Biochemist: The target is a SnoaL-like domain-containing protein from Actinomycetes: MTAEPASLAAREAVRDTLAAYTHAGDRYRLDDLAALFTEDGVLEIRGREPARGRAAIVAALTAPGGESRTTRFFVRHFVTNVWFEELTVDVARVASYFAVLTPSGLDHWGRYRDELVPVGDRWLFRHRRVTVDAAAPDSSVPAELLR

The starting nanobody, numbered sequentially, is: EVQLVESGGGLVQPGGSLRLSCAASGRTSGIKQMAWFRQAPGQEREFVAGILVRSGYTLYADSVRGRFTNSRDNSKNTLYLQMNSLRAEDTAVYYCAAEGPGWMWNTFGEGVFEYWGQGTLVTVSS

The two are predicted to dock like this:
Amino acid sequence: MTAEPASLAAREAVRDTLAAYTHAGDRYRLDDLAALFTEDGVLEIRGREPARGRAAIVAALTAPGGESRTTRFFVRHFVTNVWFEELTVDVARVASYFAVLTPSGLDHWGRYRDELVPVGDRWLFRHRRVTVDAAAPDSSVPAELLR
Amino acid sequence: EVQLVESGGGLVQPGGSLRLSCAASGRTSGIKQMAWFRQAPGQEREFVAGILVRSGYTLYADSVRGRFTNSRDNSKNTLYLQMNSLRAEDTAVYYCAAEGPGWMWNTFGEGVFEYWGQGTLVTVSS
């Protein structure tokens, strides 16, 4: 018998936040993506300095020289194997895999390690750690991220 | 280091055609994407067409879609831009650009390109 499990509503809200992150990122809606973090939330990509706070998160993900929807090509993050390692009324710790596709096919893949907290009727990231495990030979993923 | 050299510009009548070339040399094995940009006098440099090197996936600016075709000769590391049905508003200096090893952005936006050619002038006039 496990400890008192969290409600299905909390699990669904956490899954919704994981999905919302992916949709926001793939559509380059970085303000929407950053809003999925708490105000002091941290996005950490292994091999880079952590981005602390929503403004830093937007800055870390912003392409140099600005953006245009007319110059973007598609990216699709597929998140799978969502595993709740811990779920209480105060915190969710979640592990998952991701794979990224571009017009050139499978580009890179890795793991998320997430800590989320309840804020109102949502669950927001307090910390997301991104680990890129491997990349296709033609990927633009920097070599320092694959260590 | 990558060097890009454009060629094929010139004077052409409206409705005419022109083929631009961009020869890449140096450490070209790391080039993942290339693009054409153009700049008319007094205007900002603007995106024309981009290509993902491995797959051949091409994205065109709305203003040139259906008239311009990107292609690449892998054996010569050369990018081509076939420009058909040319109009006066296509008059510009055309630049070839290539992205070096970089960050994970899914865009042909000007800021992701590290290497640029000197440009080749295309003039469309009657």
């Amino acid at each position: 018998m496990t400890a008192e499990p969290a409600s299905l509503a909390a699990r669904e809200a956490v899954r919704d936040t994981l999905a919302a992150y992916t949709h926001a990122g793939d559509r380059y809606r970085l303000d929407d993506l950053a809003a999925l973090f708490t105000e002091d939330g941290v996005l950490e990509i292994r091999g880079r300095e952590p981005a602390r706070g929503r403004a830093a998160i937007v800055a870390a993900l912003t392409a140099p020289g600005g953006e245009s929807r007319t110059t973007r090509f598609f990216v699709r993050h597929f998140v799978t194997n969502v595993w709740f390692e811990e779920l209480t009324v105060d915190v969710a710790r979640v592990a998952s895999y991701f794979a990224v596709l571009t017009p050139s096919g499978l580009d890179h893949w890795g793991r998320y390690r997430d800590e989320l907290v309840p804020v109102g009727d949502r669950w927001l990231f307090r910390h997301r750690r991104v680990t890129v495990d491997a990349a296709a030979p033609d990927s633009s993923v920097p070599a320092e991220l694959l260590r | 280091e990558v060097q890009l050299v454009e060629s094929g510009g010139g004077l052409v009548q409206p409705g005419g055609s022109l083929r631009l070339s961009c020869a890449a040399s140096g450490r070209t094995s790391g080039i993942k994407q290339m693009a054409w940009f153009r700049q008319a006098p007094g205007q900002e440099r603007e995106f024309v067409a981009g290509i993902l090197v491995r797959s051949g996936y091409t994205l065109y600016a709305d203003s040139v879609r259906g008239r311009f075709t990107n292609s690449r000769d892998n054996s010569k590391n050369t990018l081509y831009l076939q420009m058909n049905s040319l109009r006066a508003e296509d008059t510009a200096v055309y630049y070839c650009a290539a992205e070096g090893p970089g960050w994970m952005w899914n865009t042909f936006g000007e800021g992701v390109f590290e290497y640029w050619g000197q440009g080749t002038l295309v003039t469309v006039s009657s």

Structural biologist: All structures and binding effects here are computed, not measured.

Biochemist: Take S55G/N106V. Binder S55 hydrogen-bonds to target S104, and binder N106 to target R72 and F73. Is the variant predicted to bind more strongly than the starting design, or more weakly?

Structural biologist: Far more weakly, with no reliable binding arrangement. Removing both polar side chains may cost hydrogen bonds. The starting design remains the current lead.

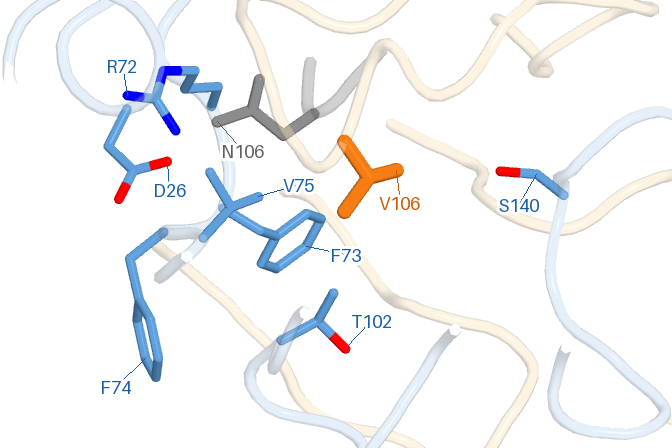
N106V near target R72, F73 and V75, with the old side chain gray, the new one orange and target residues blue. Only one of the repeated predictions is pictured each time, with dashes for its possible hydrogen bonds; the description keeps to bonds found in a majority of the models.

Biochemist: In Y57Q/G111R, the tyrosine rests on target F73 and P103, while the glycine grazes target P64 and G65. Does the variant lose or gain predicted affinity?

Structural biologist: It loses a great deal, and its placement is uncertain. Glutamine may not replace the ring's packing, or arginine may strain a loop suited to glycine.

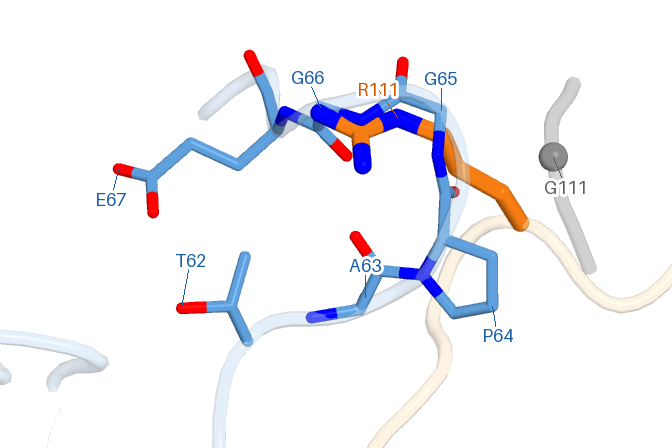
G111R overlaid on the earlier pose, near target P64 and G65.

Biochemist: With L52K/G102I/T107E/G109N, the leucine contacts target F73 and P103, the threonine hydrogen-bonds to target T71, and both glycines skim the surface. Is this a predicted downgrade?

Structural biologist: Yes, a large one. No dependable complex emerges, so I cannot separate the effects of adding charges from those of replacing flexible glycines.

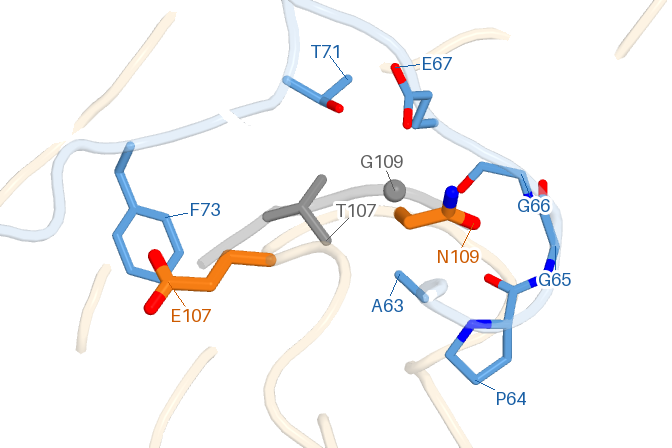
T107E/G109N overlaid on the earlier pose, near target P64, T71 and F73.

Biochemist: R54N/W103V/T107Q/F108T changes an arginine salt-bridged to target D138, a tryptophan against target P142 and L145, and two residues lining target T71 to F73. Is modelled binding stronger or weaker?

Structural biologist: Much weaker, without a convincing fit. Giving up a charge pair and two aromatic side chains probably removes too much of the interface.

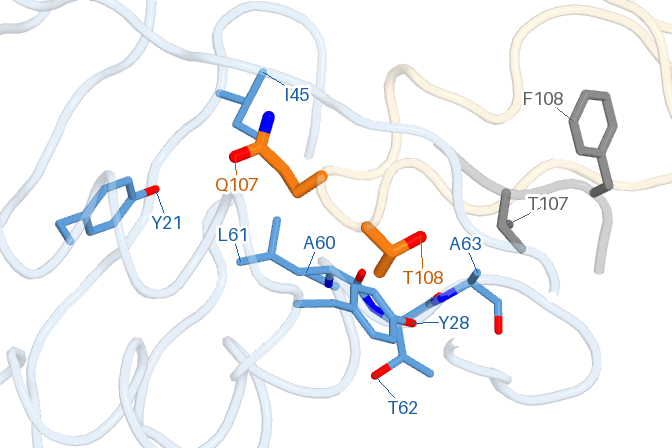
T107Q/F108T overlaid on the earlier pose, near target Y28, I45 and L61.

Biochemist: In Q33T/L59I/N106S, the glutamine brushes target F73, the leucine meets target T71, and the asparagine bonds to target R72 and F73. Does predicted affinity fall or rise?

Structural biologist: It falls. Binder T33 has no stable contact, and I59 shifts to target F73. Serine keeps the backbone bond to that residue but loses asparagine's side-chain bonds. That may contribute, as may binder K32 losing its bond to target P137.

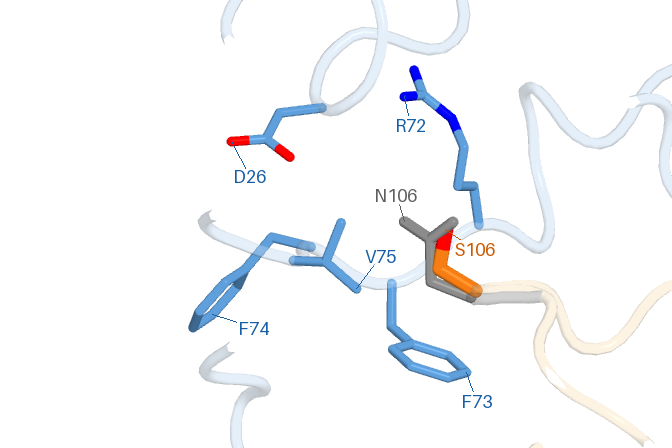
N106S beside target R72, F73 and V75.

Biochemist: K32L/S55T/Y57F/T107I alters the hydrogen-bond partners of target P137, S104 and T71, plus the ring on target F73 and P103. Should we expect a downgrade?

Structural biologist: Yes, a severe one, with no trustworthy pose. Leucine and isoleucine cannot form side-chain hydrogen bonds, which is one possible cause.

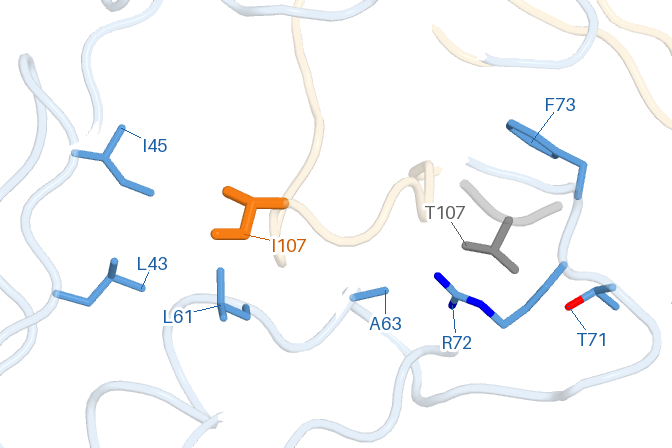
T107I overlaid on the earlier pose, near target T71, R72 and F73.

Biochemist: For W105F/F113M, the tryptophan lies along target T62, A63 and P64, while the phenylalanine has no lasting target contact. Is the prediction a stronger binder or a weaker one?

Structural biologist: A stronger one, which becomes the current lead. Binder F105 keeps those contacts and adds target L61, so the smaller ring may fit better. Binder M113 still makes no steady contact, but could act indirectly.

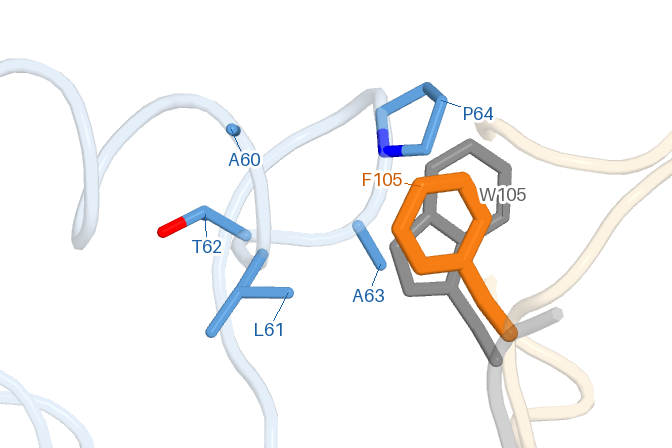
W105F beside target L61, T62, A63 and P64.

Biochemist: In R54H/F108H, the arginine bonds to target S104 and D138, and the phenylalanine leans on target F73 while its backbone bonds to target T71. Is computed affinity lost or gained?

Structural biologist: Much is lost, and the binding geometry is unresolved. Histidine is usually neutral and is more polar than phenylalanine, so either the salt bridge or the ring packing could suffer.

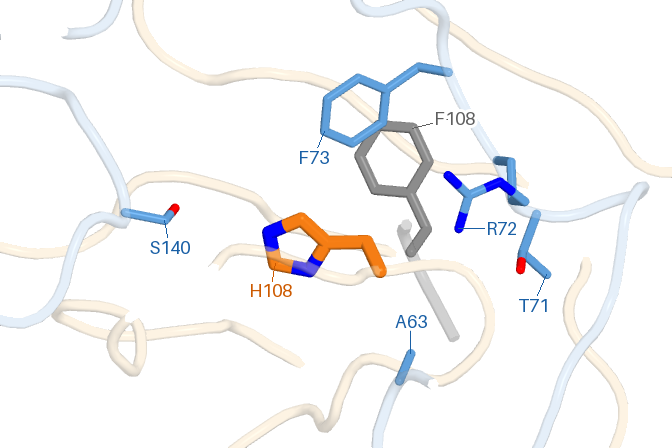
F108H overlaid on the earlier pose, near target T71, R72 and F73.

Biochemist: Q33L/W103Y replaces light contacts, the glutamine's with target F73 and the tryptophan's now with target S140 to P142. Is it a predicted downgrade?

Structural biologist: No, essentially a lateral move, so the current lead stays. Binder L33 settles against target F73, and Y103 against target P64. These added contacts bring no evident benefit.

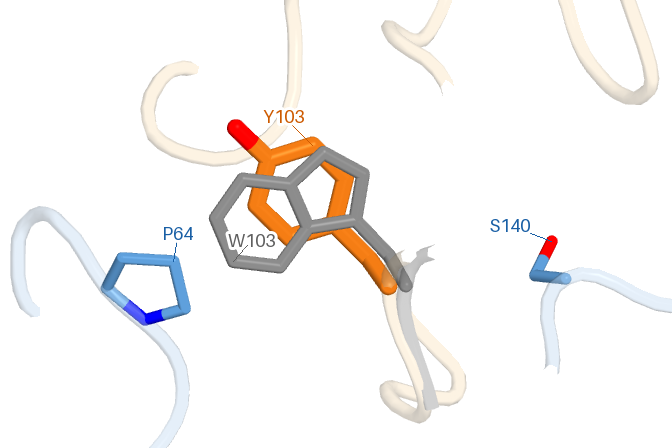
W103Y near target P64 and S140.

Biochemist: In Y57F/L59I/W103F, the tyrosine covers target F73 and P103, the leucine meets target T71 and R72, and the tryptophan skims target S140 to P142. Is binding expected to strengthen or weaken?

Structural biologist: To weaken. Binder F57 keeps its partners, I59 moves to target F73, and F103 reaches target I45 and R48. The contacts don't explain the decline.

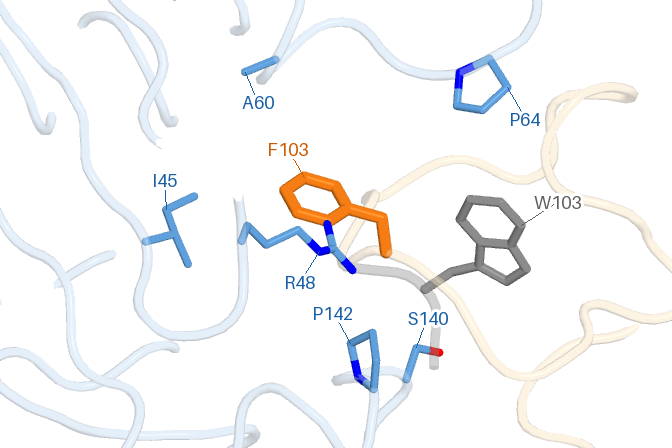
W103F near target I45, R48 and P64.

Biochemist: Q33R/L52M/W103Y changes the glutamine grazing target F73, the leucine on target F73 and P103, and that same lightly engaged tryptophan. Does it lose or gain predicted affinity?

Structural biologist: It gains, becoming the current lead. Binder R33 lies against target F73, M52 keeps leucine's partners, and Y103 meets target P64. Since W103Y also appeared in a neutral variant, the long, flexible chains at 33 and 52 may make the difference.

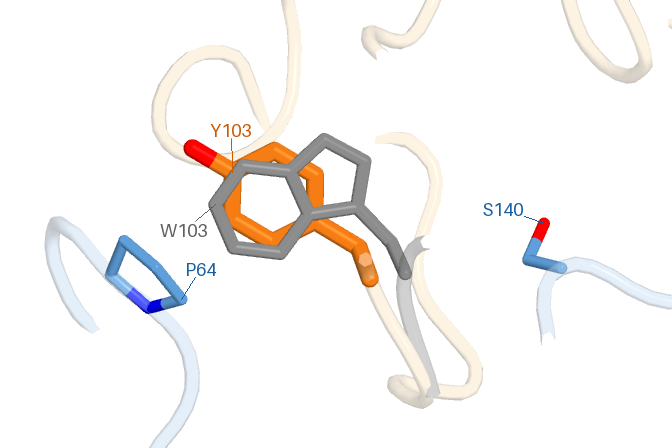
W103Y beside target P64 and S140.

Biochemist: For R54H/M104W, the arginine now rests on target P137 and D138, and the methionine on target V141, P142 and L145. Does this compute as a downgrade?

Structural biologist: No, an upgrade, and both mutations carry forward. Binder W104 keeps methionine's contacts and adds target I45, H108, V132 and S140, plausibly filling a largely hydrophobic patch. Binder R33, H54 and S55 also gain hydrogen bonds to target D138, so tryptophan cannot take sole credit.

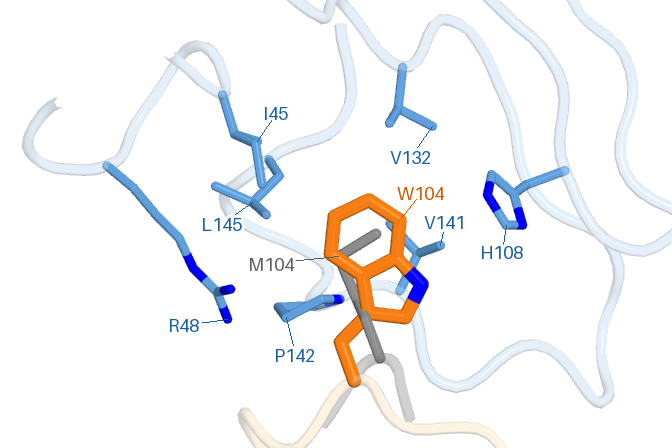
M104W among target I45, H108, V132, V141, P142 and L145.

Biochemist: In M52K/H54R/F105G/N106G, the methionine and asparagine contact target F73, the histidine target P137 and D138, and the phenylalanine target T62 to P64. Is this a stronger or weaker predicted binder?

Structural biologist: Stronger, making it the current lead. Binder K52 forms salt bridges with target D107 and D138 and a hydrogen bond with target S104. Binder R54 keeps histidine's contacts, G106 retains the backbone bond to target F73, and G105 hardly engages. Matching the acidic patch may outweigh the lost packing. Lysine at 52 also featured in a much poorer variant, so its surroundings probably matter.

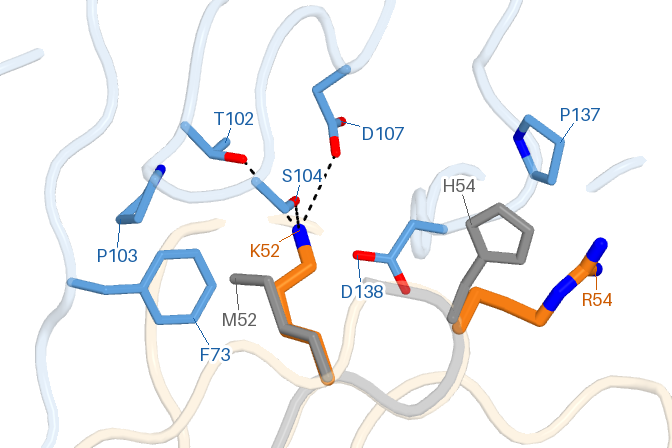
M52K/H54R near target F73, S104, D107, P137 and D138.

Biochemist: Y103H/G106H replaces the tyrosine on target A63 and P64 and the glycine bonded to target F73. Does modelled affinity drop or climb?

Structural biologist: It drops sharply. Binder H106 keeps the backbone bond and presses against target F73 and V75, but H103 makes only glancing contact, and K52 loses its salt bridge to target D138. Extra bulk at 106 may disturb its neighbours, or tyrosine's packing may be missed.

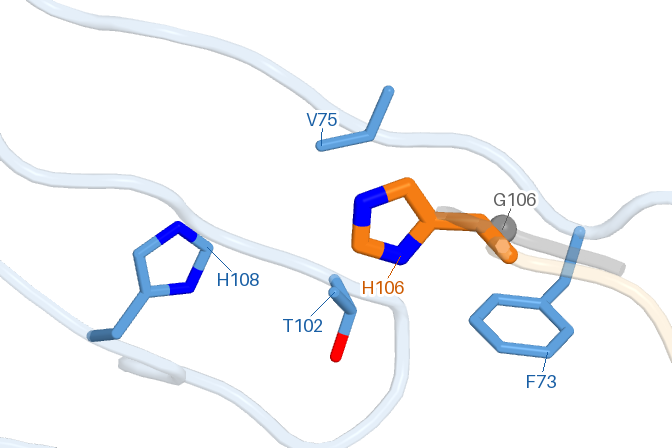
G106H near target F73, V75, T102 and H108.

Biochemist: In Y57W/W104V/T107W, the tyrosine sits on target F73 and P103, the tryptophan covers the patch around target V141, and the threonine bonds to target T71. Is a downgrade expected?

Structural biologist: Yes, a steep one, with no credible placement. Valine probably underfills the patch, while the new tryptophans may crowd the target's F73 region.

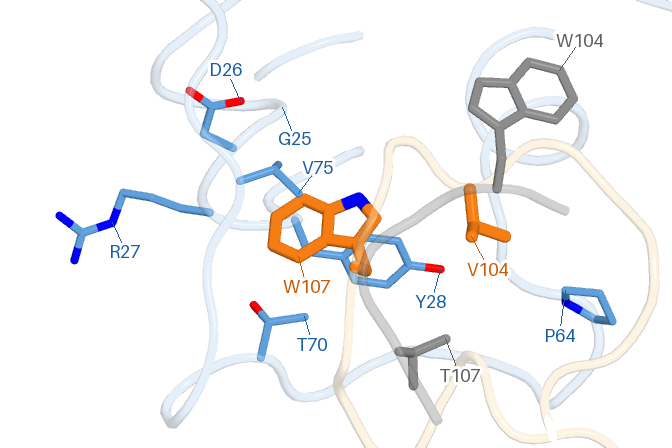
W104V/T107W near target Y28, P64, T70 and V75.

Biochemist: With R54A/G102A/G111R, the arginine contacts target P137 and D138, the first glycine brushes target R48 and P142, and the second target P64 and G65. Is predicted binding stronger or weaker?

Structural biologist: Far weaker. Binder A54 preserves arginine's contacts and R111 lies against target P64 and G65, although binder K32 loses a bond to target S139. That hardly explains so large a drop; perhaps CDR3 needs its glycines to take shape.

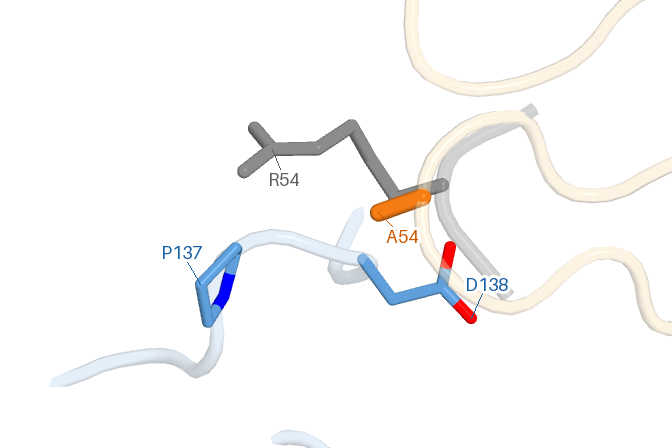
R54A beside target P137 and D138.

Biochemist: In V53G/L59E/W104Y, the valine grazes target D138, the leucine touches target T71, and the tryptophan spans target I45, S140 to P142, and L145. Is affinity predicted to be lost or gained?

Structural biologist: Lost, heavily, with no well-defined complex. Glutamate puts charge at a packing contact, and tyrosine offers less nonpolar surface than tryptophan; either could hurt.

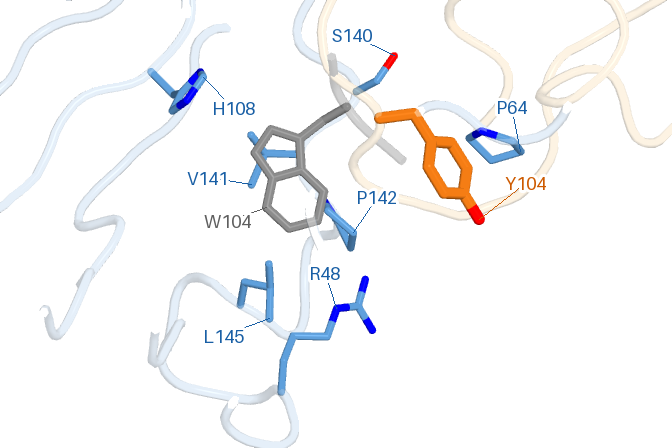
W104Y overlaid on the earlier pose, near target H108, V141, P142 and L145.

Biochemist: Which design comes out best overall?

Structural biologist: The one carrying Q33R/L52K/W103Y/M104W/W105G/N106G/F113M, predicted to bind far better than the start, with a confidently modelled interface: EVQLVESGGGLVQPGGSLRLSCAASGRTSGIKRMAWFRQAPGQEREFVAGIKVRSGYTLYADSVRGRFTNSRDNSKNTLYLQMNSLRAEDTAVYYCAAEGPGYWGGTFGEGVMEYWGQGTLVTVSS

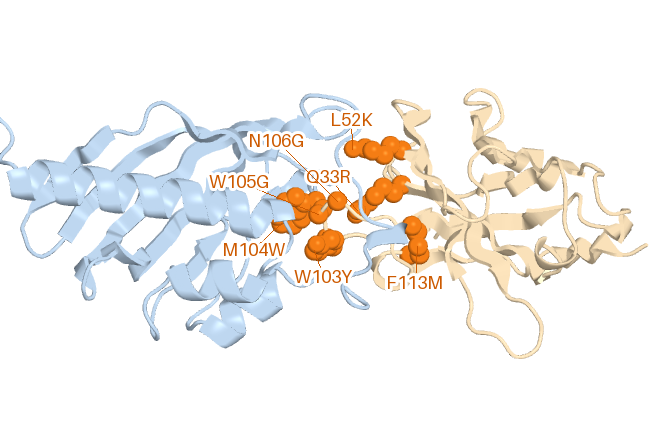
The final complex, with the target pale blue, the binder pale orange and side chains that differ from the start as orange spheres.

Biochemist: What does this target want from a binder?

Structural biologist: The predictions favor surrounding target F73 with aromatic rings at binder 57 and 108 and long side chains at 33 and 52. Binder 106 and 108 hold target F73 and T71 through backbone hydrogen bonds, supported by threonine at 107. Near target D107 and D138, they favor lysine at binder 52 and hydrogen-bonding partners at 32, 54 and 55. Tryptophan at binder 104 suits the hydrophobic patch, and tyrosine at 103 suits target A63 and P64.

They argue against shrinking binder 104, placing valine or histidine at 106, or replacing binder Y57, L59, T107, F108, G102 or G111. Every variant combines mutations, so these single-position preferences remain inferences.